Student: The target is 4a-hydroxytetrahydrobiopterin dehydratase, with this sequence: MIMSLVNDKDIHHSLGKINGWTYINSSIKKVYTFDSYMDSIKFINLLATESEKANHHPDMVVGWCRIEIVYTSHDEGGVTATCLEMAKKADAIYLKN

The starting binder is a nanobody: QVQLVESGGALVQPGGSLRLSCAASGRTISNYEVRWYRQAPGKEREWVAFIAARSGRKQYEDSVKGRFTISRDDARNTVYLQMNSLKPEDTAVYYCAANNPEDSVGQQYWGQGTQVTVSS

The two are predicted to dock like this:
Amino acid sequence: MIMSLVNDKDIHHSLGKINGWTYINSSIKKVYTFDSYMDSIKFINLLATESEKANHHPDMVVGWCRIEIVYTSHDEGGVTATCLEMAKKADAIYLKN
Amino acid sequence: QVQLVESGGALVQPGGSLRLSCAASGRTISNYEVRWYRQAPGKEREWVAFIAARSGRKQYEDSVKGRFTISRDDARNTVYLQMNSLKPEDTAVYYCAANNPEDSVGQQYWGQGTQVTVSS
Repeated sequence: MIMSLVNDKDIHHSLGKINGWTYINSSIKKVYTFDSYMDSIKFINLLATESEKANHHPDMVVGWCRIEIVYTSHDEGGVTATCLEMAKKADAIYLKN
Repeated sequence: QVQLVESGGALVQPGGSLRLSCAASGRTISNYEVRWYRQAPGKEREWVAFIAARSGRKQYEDSVKGRFTISRDDARNTVYLQMNSLKPEDTAVYYCAANNPEDSVGQQYWGQGTQVTVSS
């Protein structure tokens, strides 16, 4: 499926336009930190709402005031355009809240 | 947290070579993945080369593959871009960018850029 997976060049290009996302293990990943635990939980809930709306969900690692967000398509085996779109939405949620 | 300074840009004739440096201070650069980007006048910034944190696995944009080599010198805390067989279309400001995949802040850091001009 040519249109679903984003090749390495375009992933690196897109990462140059957003802040703090890494490309590792066929995935993109970012760590968010918070001043309070409950702010981190609020972020998770807001992101979950957008994820359900988009029908595209990250893997999350929940630490104390630290949330790691990982996007990949398990079905496609790599990063898709939707992964990159959701990364931008996650950033927007973090910055607004 | 990490500060990056590019150097080595110059005016060079087609077919020539240059080595760009991305010197890091404040943190150990081997903990960061590093990308070189370039931006020519009137064009979007484009990715050129990548070196992974720790492992040093490398990737290149197709138009530079075989001509450019990215490398890392841990003793000097510096990432290099060796550019051989330079062409006029390689003319651009070259930037290095770094981010630590294990960093709790998720911040990407940029250098100021260094000008490469390939002209006869």

How does it sit on the target?

Tutor: Every structure and outcome here comes from computed predictions, not measurements. Residues are numbered sequentially along each chain, not by an antibody scheme.

The nanobody lies against a target helix. Binder R35, Y37, W47, F50 and Q59 surround target H12, while binder E61 and E44 form salt bridges with target K9 and K17, respectively. The binder's CDR3 loop reaches the adjoining target loop and strands, around N19, W21, T22 and K29. Each round is compared with the best design so far, the baseline.

Student: Round 1 is G106R. Binder G106, in CDR3, grazes target N19, G20, K30 and V31. If I keep only edits that improve binding, does it qualify?

Tutor: It doesn't; predicted binding goes down, and the arginine cannot be placed reliably. There may be too little room for a long side chain where glycine sits.

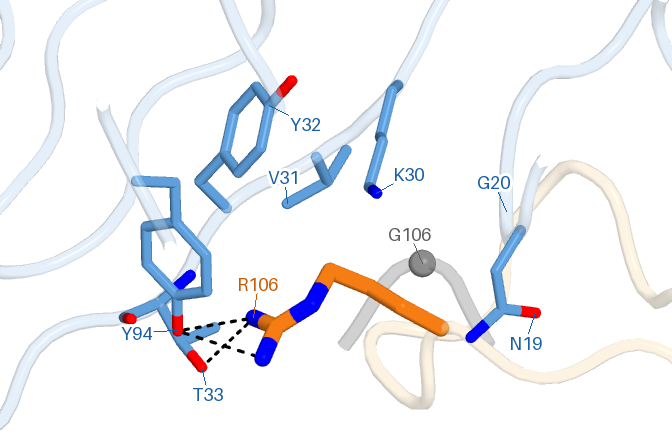
G106R is shown near target N19, G20, K30 and V31, with the old residue gray, the new one orange and target residues blue. Each close-up shows one of several predicted models, with close polar atoms joined by dashes; only those that persist from model to model count as bonds in the text.

Student: Round 2 is N100S, at a CDR3 position with no consistent target contact. Is this version a better binder than the baseline?

Tutor: Yes, it is predicted to be far better, and it becomes the baseline. The serine only brushes target T22, but binder Q108 gains a hydrogen bond to the backbone of target L15. The loop may settle differently, though these contacts hardly explain so large a gain.

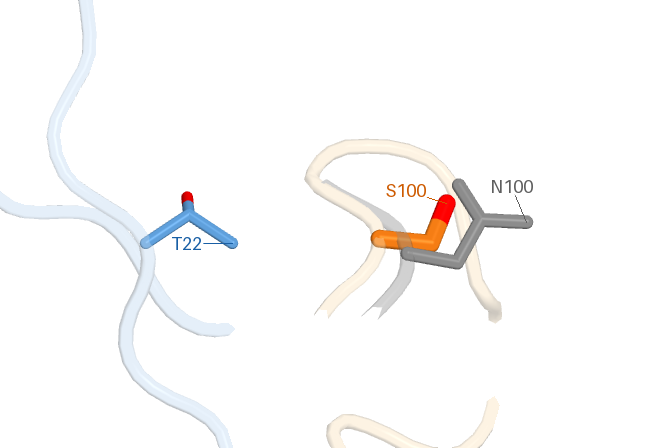
N100S is shown beside target T22.

Student: Round 3 pairs Q59Y with S104Y. Binder Q59, in CDR2, hydrogen-bonds to target D8 and H12, while S104, in CDR3, skims target V31, T33 and R66. True or false: variant and baseline bind about equally?

Tutor: False; the variant is predicted to bind far worse, and has no dependable pose. Tyrosine may be unable to reproduce glutamine's hydrogen bonds, but either edit could be responsible.

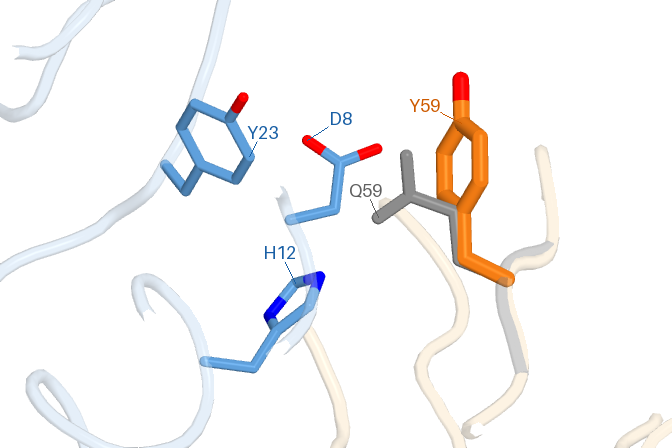
Q59Y is overlaid on the baseline pose near target D8, H12 and Y23.

Student: Round 4 is N99L. Binder N99, in CDR3, hydrogen-bonds to the backbone of target W21. Is binding preserved, improved or reduced?

Tutor: Greatly reduced, in the prediction, with no clear placement for the variant. Leucine is close to asparagine in size but its side chain cannot hydrogen-bond, which suggests that polarity matters beside this stretch of target backbone.

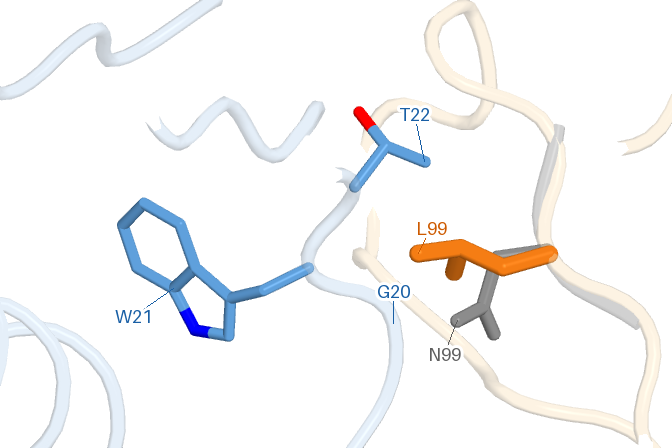
N99L is overlaid on the baseline pose near target G20, W21 and T22.

Student: Round 5 is R35E. Binder R35, in CDR1, hydrogen-bonds to target H12 and rests against it and L15. Is the edit affinity-enhancing, affinity-reducing or neutral?

Tutor: Strongly affinity-reducing, as modelled. The pose is too uncertain to read contacts from. Glutamate is shorter and oppositely charged, so it probably cannot replace arginine against the helix.

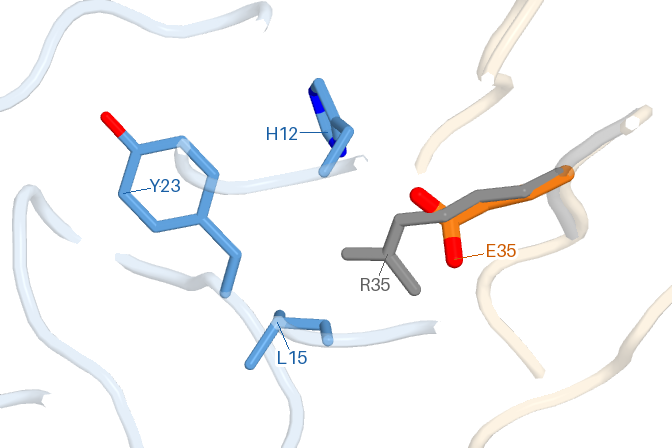
R35E is overlaid on the baseline pose near target H12, L15 and Y23.

Student: Round 6 combines Q59Y and G106R. Binder Q59 bonds to target D8 and H12, and G106 lightly touches target N19, G20, K30 and V31. Does this variant outperform the baseline?

Tutor: No, it is predicted to underperform badly, and no reliable pose emerges. G106R was unfavorable alone on the starting design, so it may contribute here, but the share due to Q59Y is unknown.

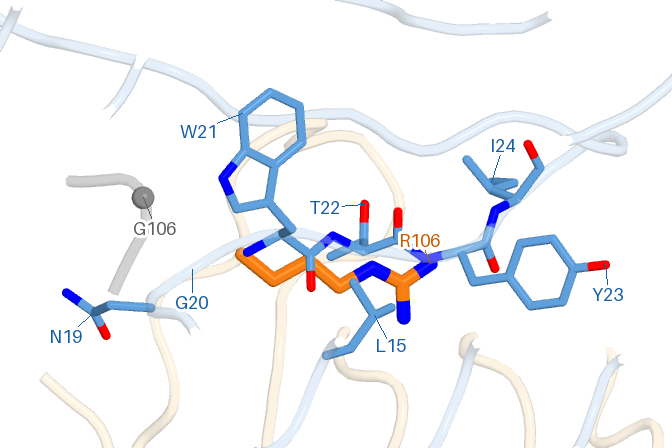
G106R is overlaid on the baseline pose with target L15 and N19 through I24.

Student: Round 7 is P101V. Binder P101, in CDR3, leans on target T22, and its backbone hydrogen-bonds to target K29. Does this edit earn a place?

Tutor: It does; predicted binding goes up, so the baseline now carries N100S and P101V. Valine still rests on T22 without the bond to K29, and binder E33 gains contact with target Y23. Removing proline's ring may let the loop adjust while keeping a nonpolar contact.

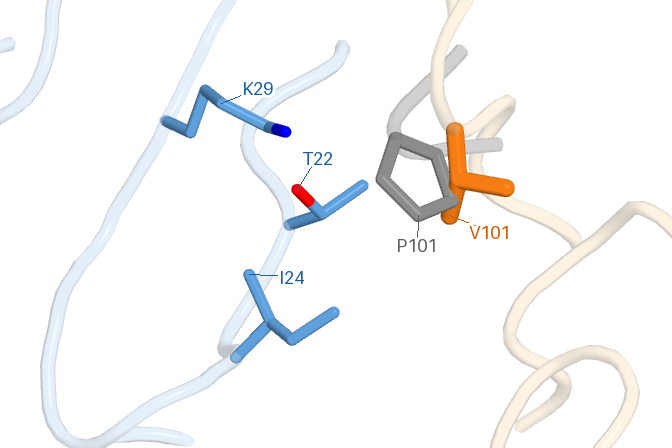
P101V is shown with target T22, I24 and K29.

Student: Round 8 brings Q59L and Q107K. Binder Q59 hydrogen-bonds to target D8 and H12, and Q107, in CDR3, to target N19. Is this a better binder than the baseline?

Tutor: No, it is expected to be a much poorer one, and its pose is uncertain. Leucine cannot make Q59's bonds, and lysine replaces a neutral amide with a positive charge. Either change could account for the loss.

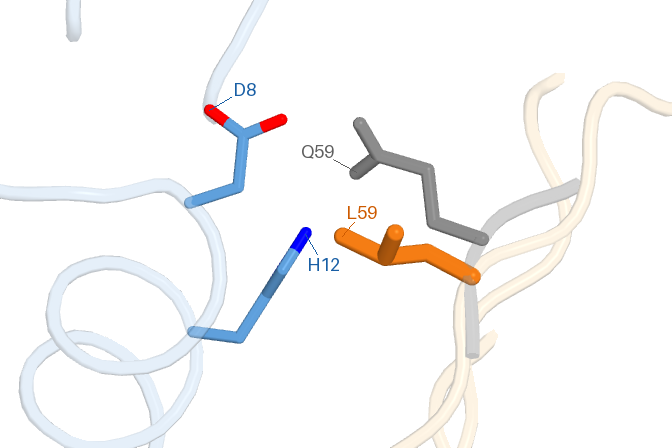
Q59L is shown with target D8 and H12.

Student: Round 9 is R35Y with Q59T. Both original binder residues hydrogen-bond to target H12, with R35 also touching target L15 and Q59 bonding to target D8. Suppose I claim that binding stays about equal?

Tutor: False; computed binding is far worse, with no trustworthy arrangement of the complex. Changing two partners of H12 at once probably disrupts the cluster around it, though their effects cannot be separated.

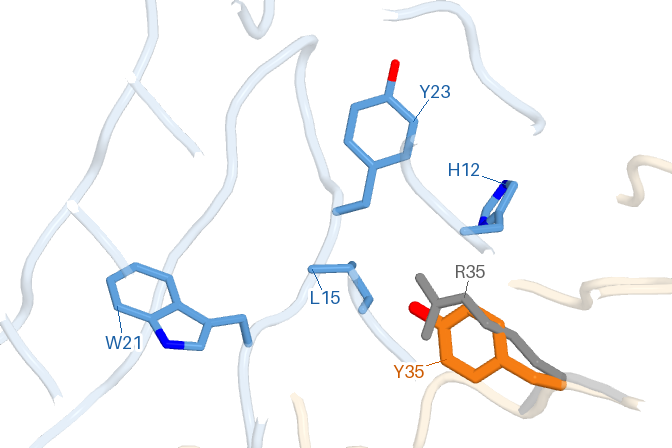
R35Y is overlaid on the baseline pose near target H12, L15, W21 and Y23.

Student: Round 10 is S100Q. Binder S100 only just reaches target T22. Does binding hold, rise or fall?

Tutor: It is predicted to hold, and the baseline keeps serine. Glutamine makes the same marginal contact, so this position seems to have room for a longer polar side chain without benefiting from it.

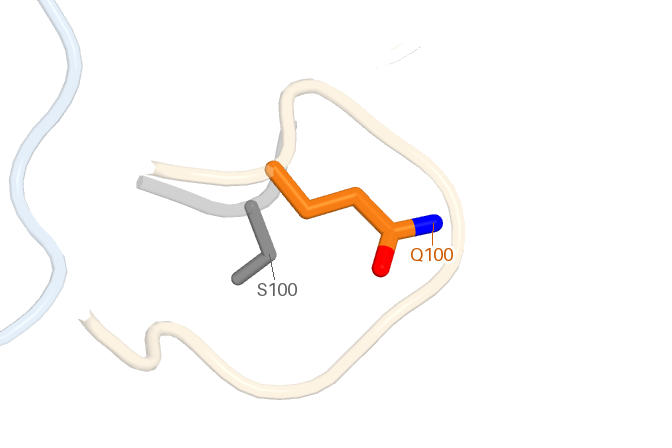
S100Q is shown with no target residue close enough to draw.

Student: Round 11 is N99F, replacing the binder asparagine that bonds to the backbone of target W21. How would you categorise it?

Tutor: As sharply reducing predicted affinity. The variant has no well-defined pose. Phenylalanine removes the hydrogen-bonding group and adds a bulky ring, and both may be unwelcome against the target loop.

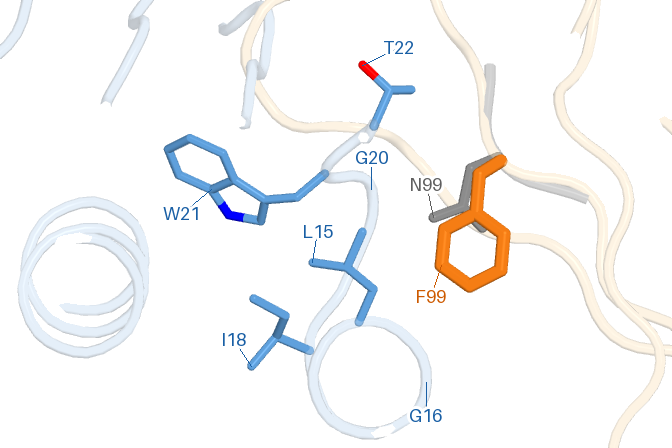
N99F is overlaid on the baseline pose near target L15, G16, I18, G20, W21 and T22.

Student: Round 12 joins N99Y and S104P. Binder N99 has that bond to target W21, and S104 grazes target V31 and R66. Is it correct to say the variant beats the baseline?

Tutor: Incorrect; its modelled binding falls far short, and its contacts cannot be assigned reliably. Tyrosine at 99 may fit as poorly as phenylalanine, but proline could also distort CDR3.

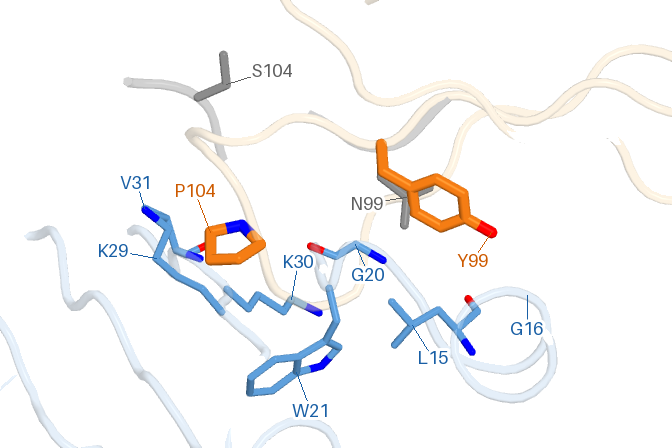
N99Y and S104P are overlaid on the baseline pose near target residues including G20, W21, K29 and V31.

Student: Round 13 is S104E with Q108T, both in CDR3. Binder S104 brushes target V31 and R66. Binder Q108 hydrogen-bonds to the backbone of target L15, lies against target N19, and bonds to N19 through its own backbone. Does the pair qualify as an improvement?

Tutor: It qualifies; predicted binding rises, and both edits join N100S and P101V in the baseline. T108 keeps the backbone bond to N19 and bonds to the backbone of target G20 in place of L15. E104 only skims V31, and binder V101 no longer rests on target T22. Threonine's short polar side chain may suit the target loop, but neither edit is tested alone.

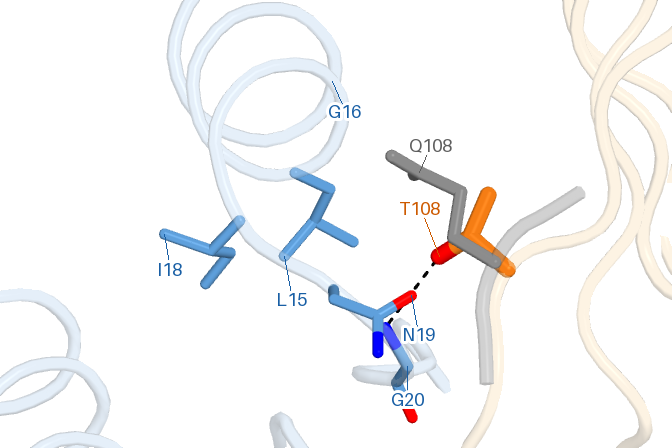
Q108T is shown with target L15, G16, I18, N19 and G20.

Student: Round 14 is S100N, restoring asparagine where the binder's serine faintly touches target T22. True or false: the two bind about equally?

Tutor: True, according to the prediction, so serine stays. Asparagine touches T22 just as faintly. Serine's large advantage in round 2 therefore seems to depend on the rest of CDR3, which has since changed.

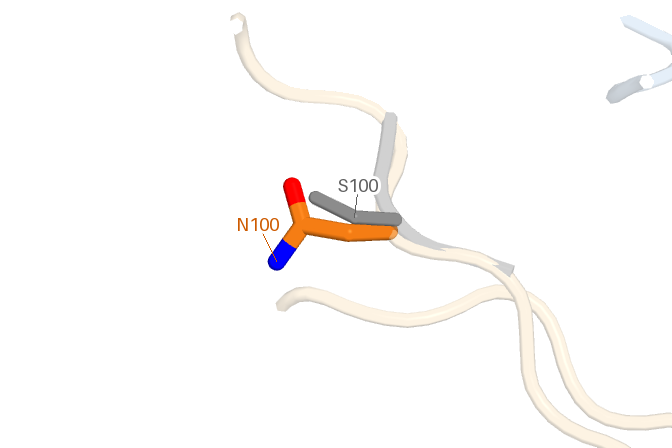
S100N is shown with no target residue near enough to draw.

Student: Round 15 is F50N. Binder F50, in CDR2, presses against target H12. Is binding preserved, improved or reduced?

Tutor: Predicted binding is greatly reduced. Asparagine touches H12 and even hydrogen-bonds to it, but binder R35 loses both its bond and its packing there. Binder E33 also loses a hydrogen bond to the backbone of target Y23. The new bond apparently cannot make up for disturbing the neighbors.

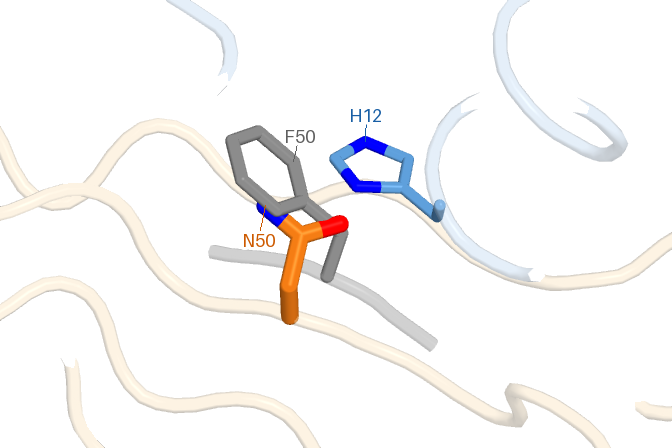
F50N is shown beside target H12.

Student: Round 16 is F50M, replacing the same binder ring against target H12. Is it enhancing, reducing or neutral for affinity?

Tutor: Strongly reducing, as computed. Methionine still lies against H12, yet the same R35 and E33 contacts vanish. Since polar and nonpolar replacements fare alike, the ring's flat shape is probably what supports this cluster.

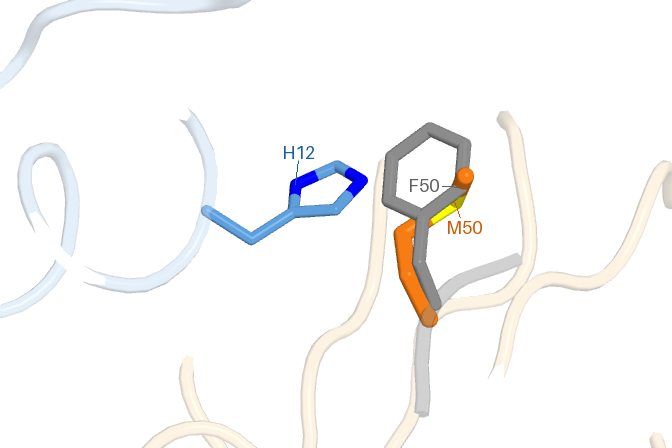
F50M is shown beside target H12.

Student: Round 17 is N99I. In the current baseline, binder N99 makes only glancing contact with target G20, W21 and T22. Does the variant outperform the baseline?

Tutor: No, it is predicted to bind far worse. Isoleucine fits against G20 and T22, and binder R35 now touches target L15 and bonds to the W21 backbone. However, R35 lets go of target H12, and binder E61 loses its salt bridge to target K9. The extra local packing seems to come at the expense of the hold on the helix.

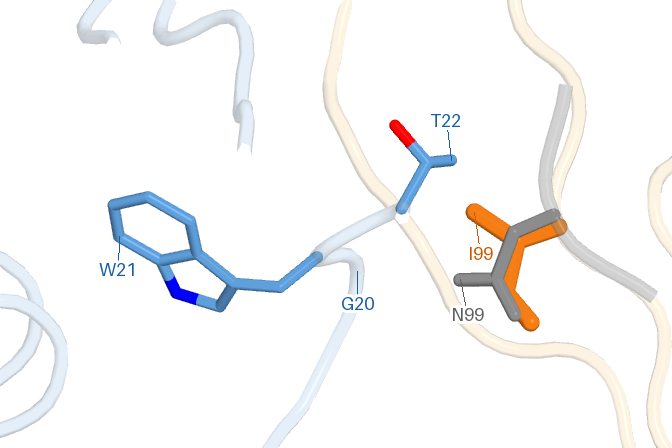
N99I is shown with target G20, W21 and T22.

Student: Which design comes out best overall?

Tutor: The one carrying N100S, P101V, S104E and Q108T. It is predicted to bind far better than the start, and its interface is modelled with confidence. Its sequence is: QVQLVESGGALVQPGGSLRLSCAASGRTISNYEVRWYRQAPGKEREWVAFIAARSGRKQYEDSVKGRFTISRDDARNTVYLQMNSLKPEDTAVYYCAANSVEDEVGQTYWGQGTQVTVSS

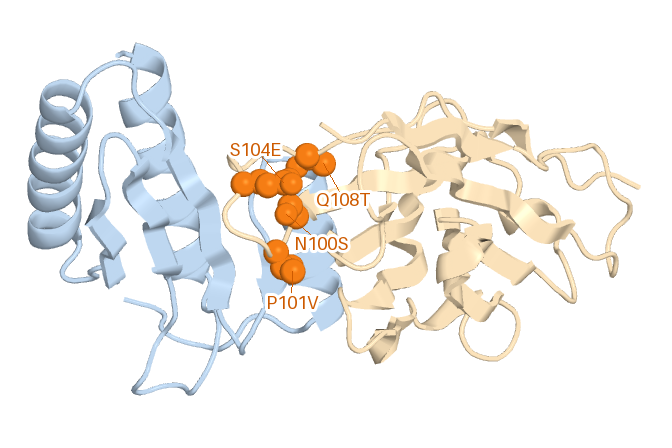
The final complex is shown with the target pale blue, the binder pale orange and the side chains that differ from the start as orange spheres.

Student: So what does this target want from a binder?

Tutor: The predictions favor an intact cluster around target H12: arginine at binder 35 for hydrogen bonding and phenylalanine at 50 for packing, alongside Y37 and W47. Glutamine at 59 bridges target D8 and H12 and looks worth keeping, though it is only ever changed together with another residue. Acidic side chains at binder 44 and 61 meet the lysines flanking that cluster.

In CDR3, they favor small, polar asparagine at 99, glycine at 106, whose backbone pairs with that of target V31, and Q107 bonding to target N19. In the final design, binder V101 rests on target I24, D103 forms a salt bridge with target R66, and T108 bonds to target N19 and G20.

The room for adjustment lies at binder 100, which accepts several polar side chains depending on its neighbors, at 101, and at 104 and 108 changed together. The predictions argue against hydrophobic or bulky residues at 99, arginine at 106, reversing the charge at 35 and removing the ring at 50. They also disfavor any new contact that comes with R35 leaving target H12.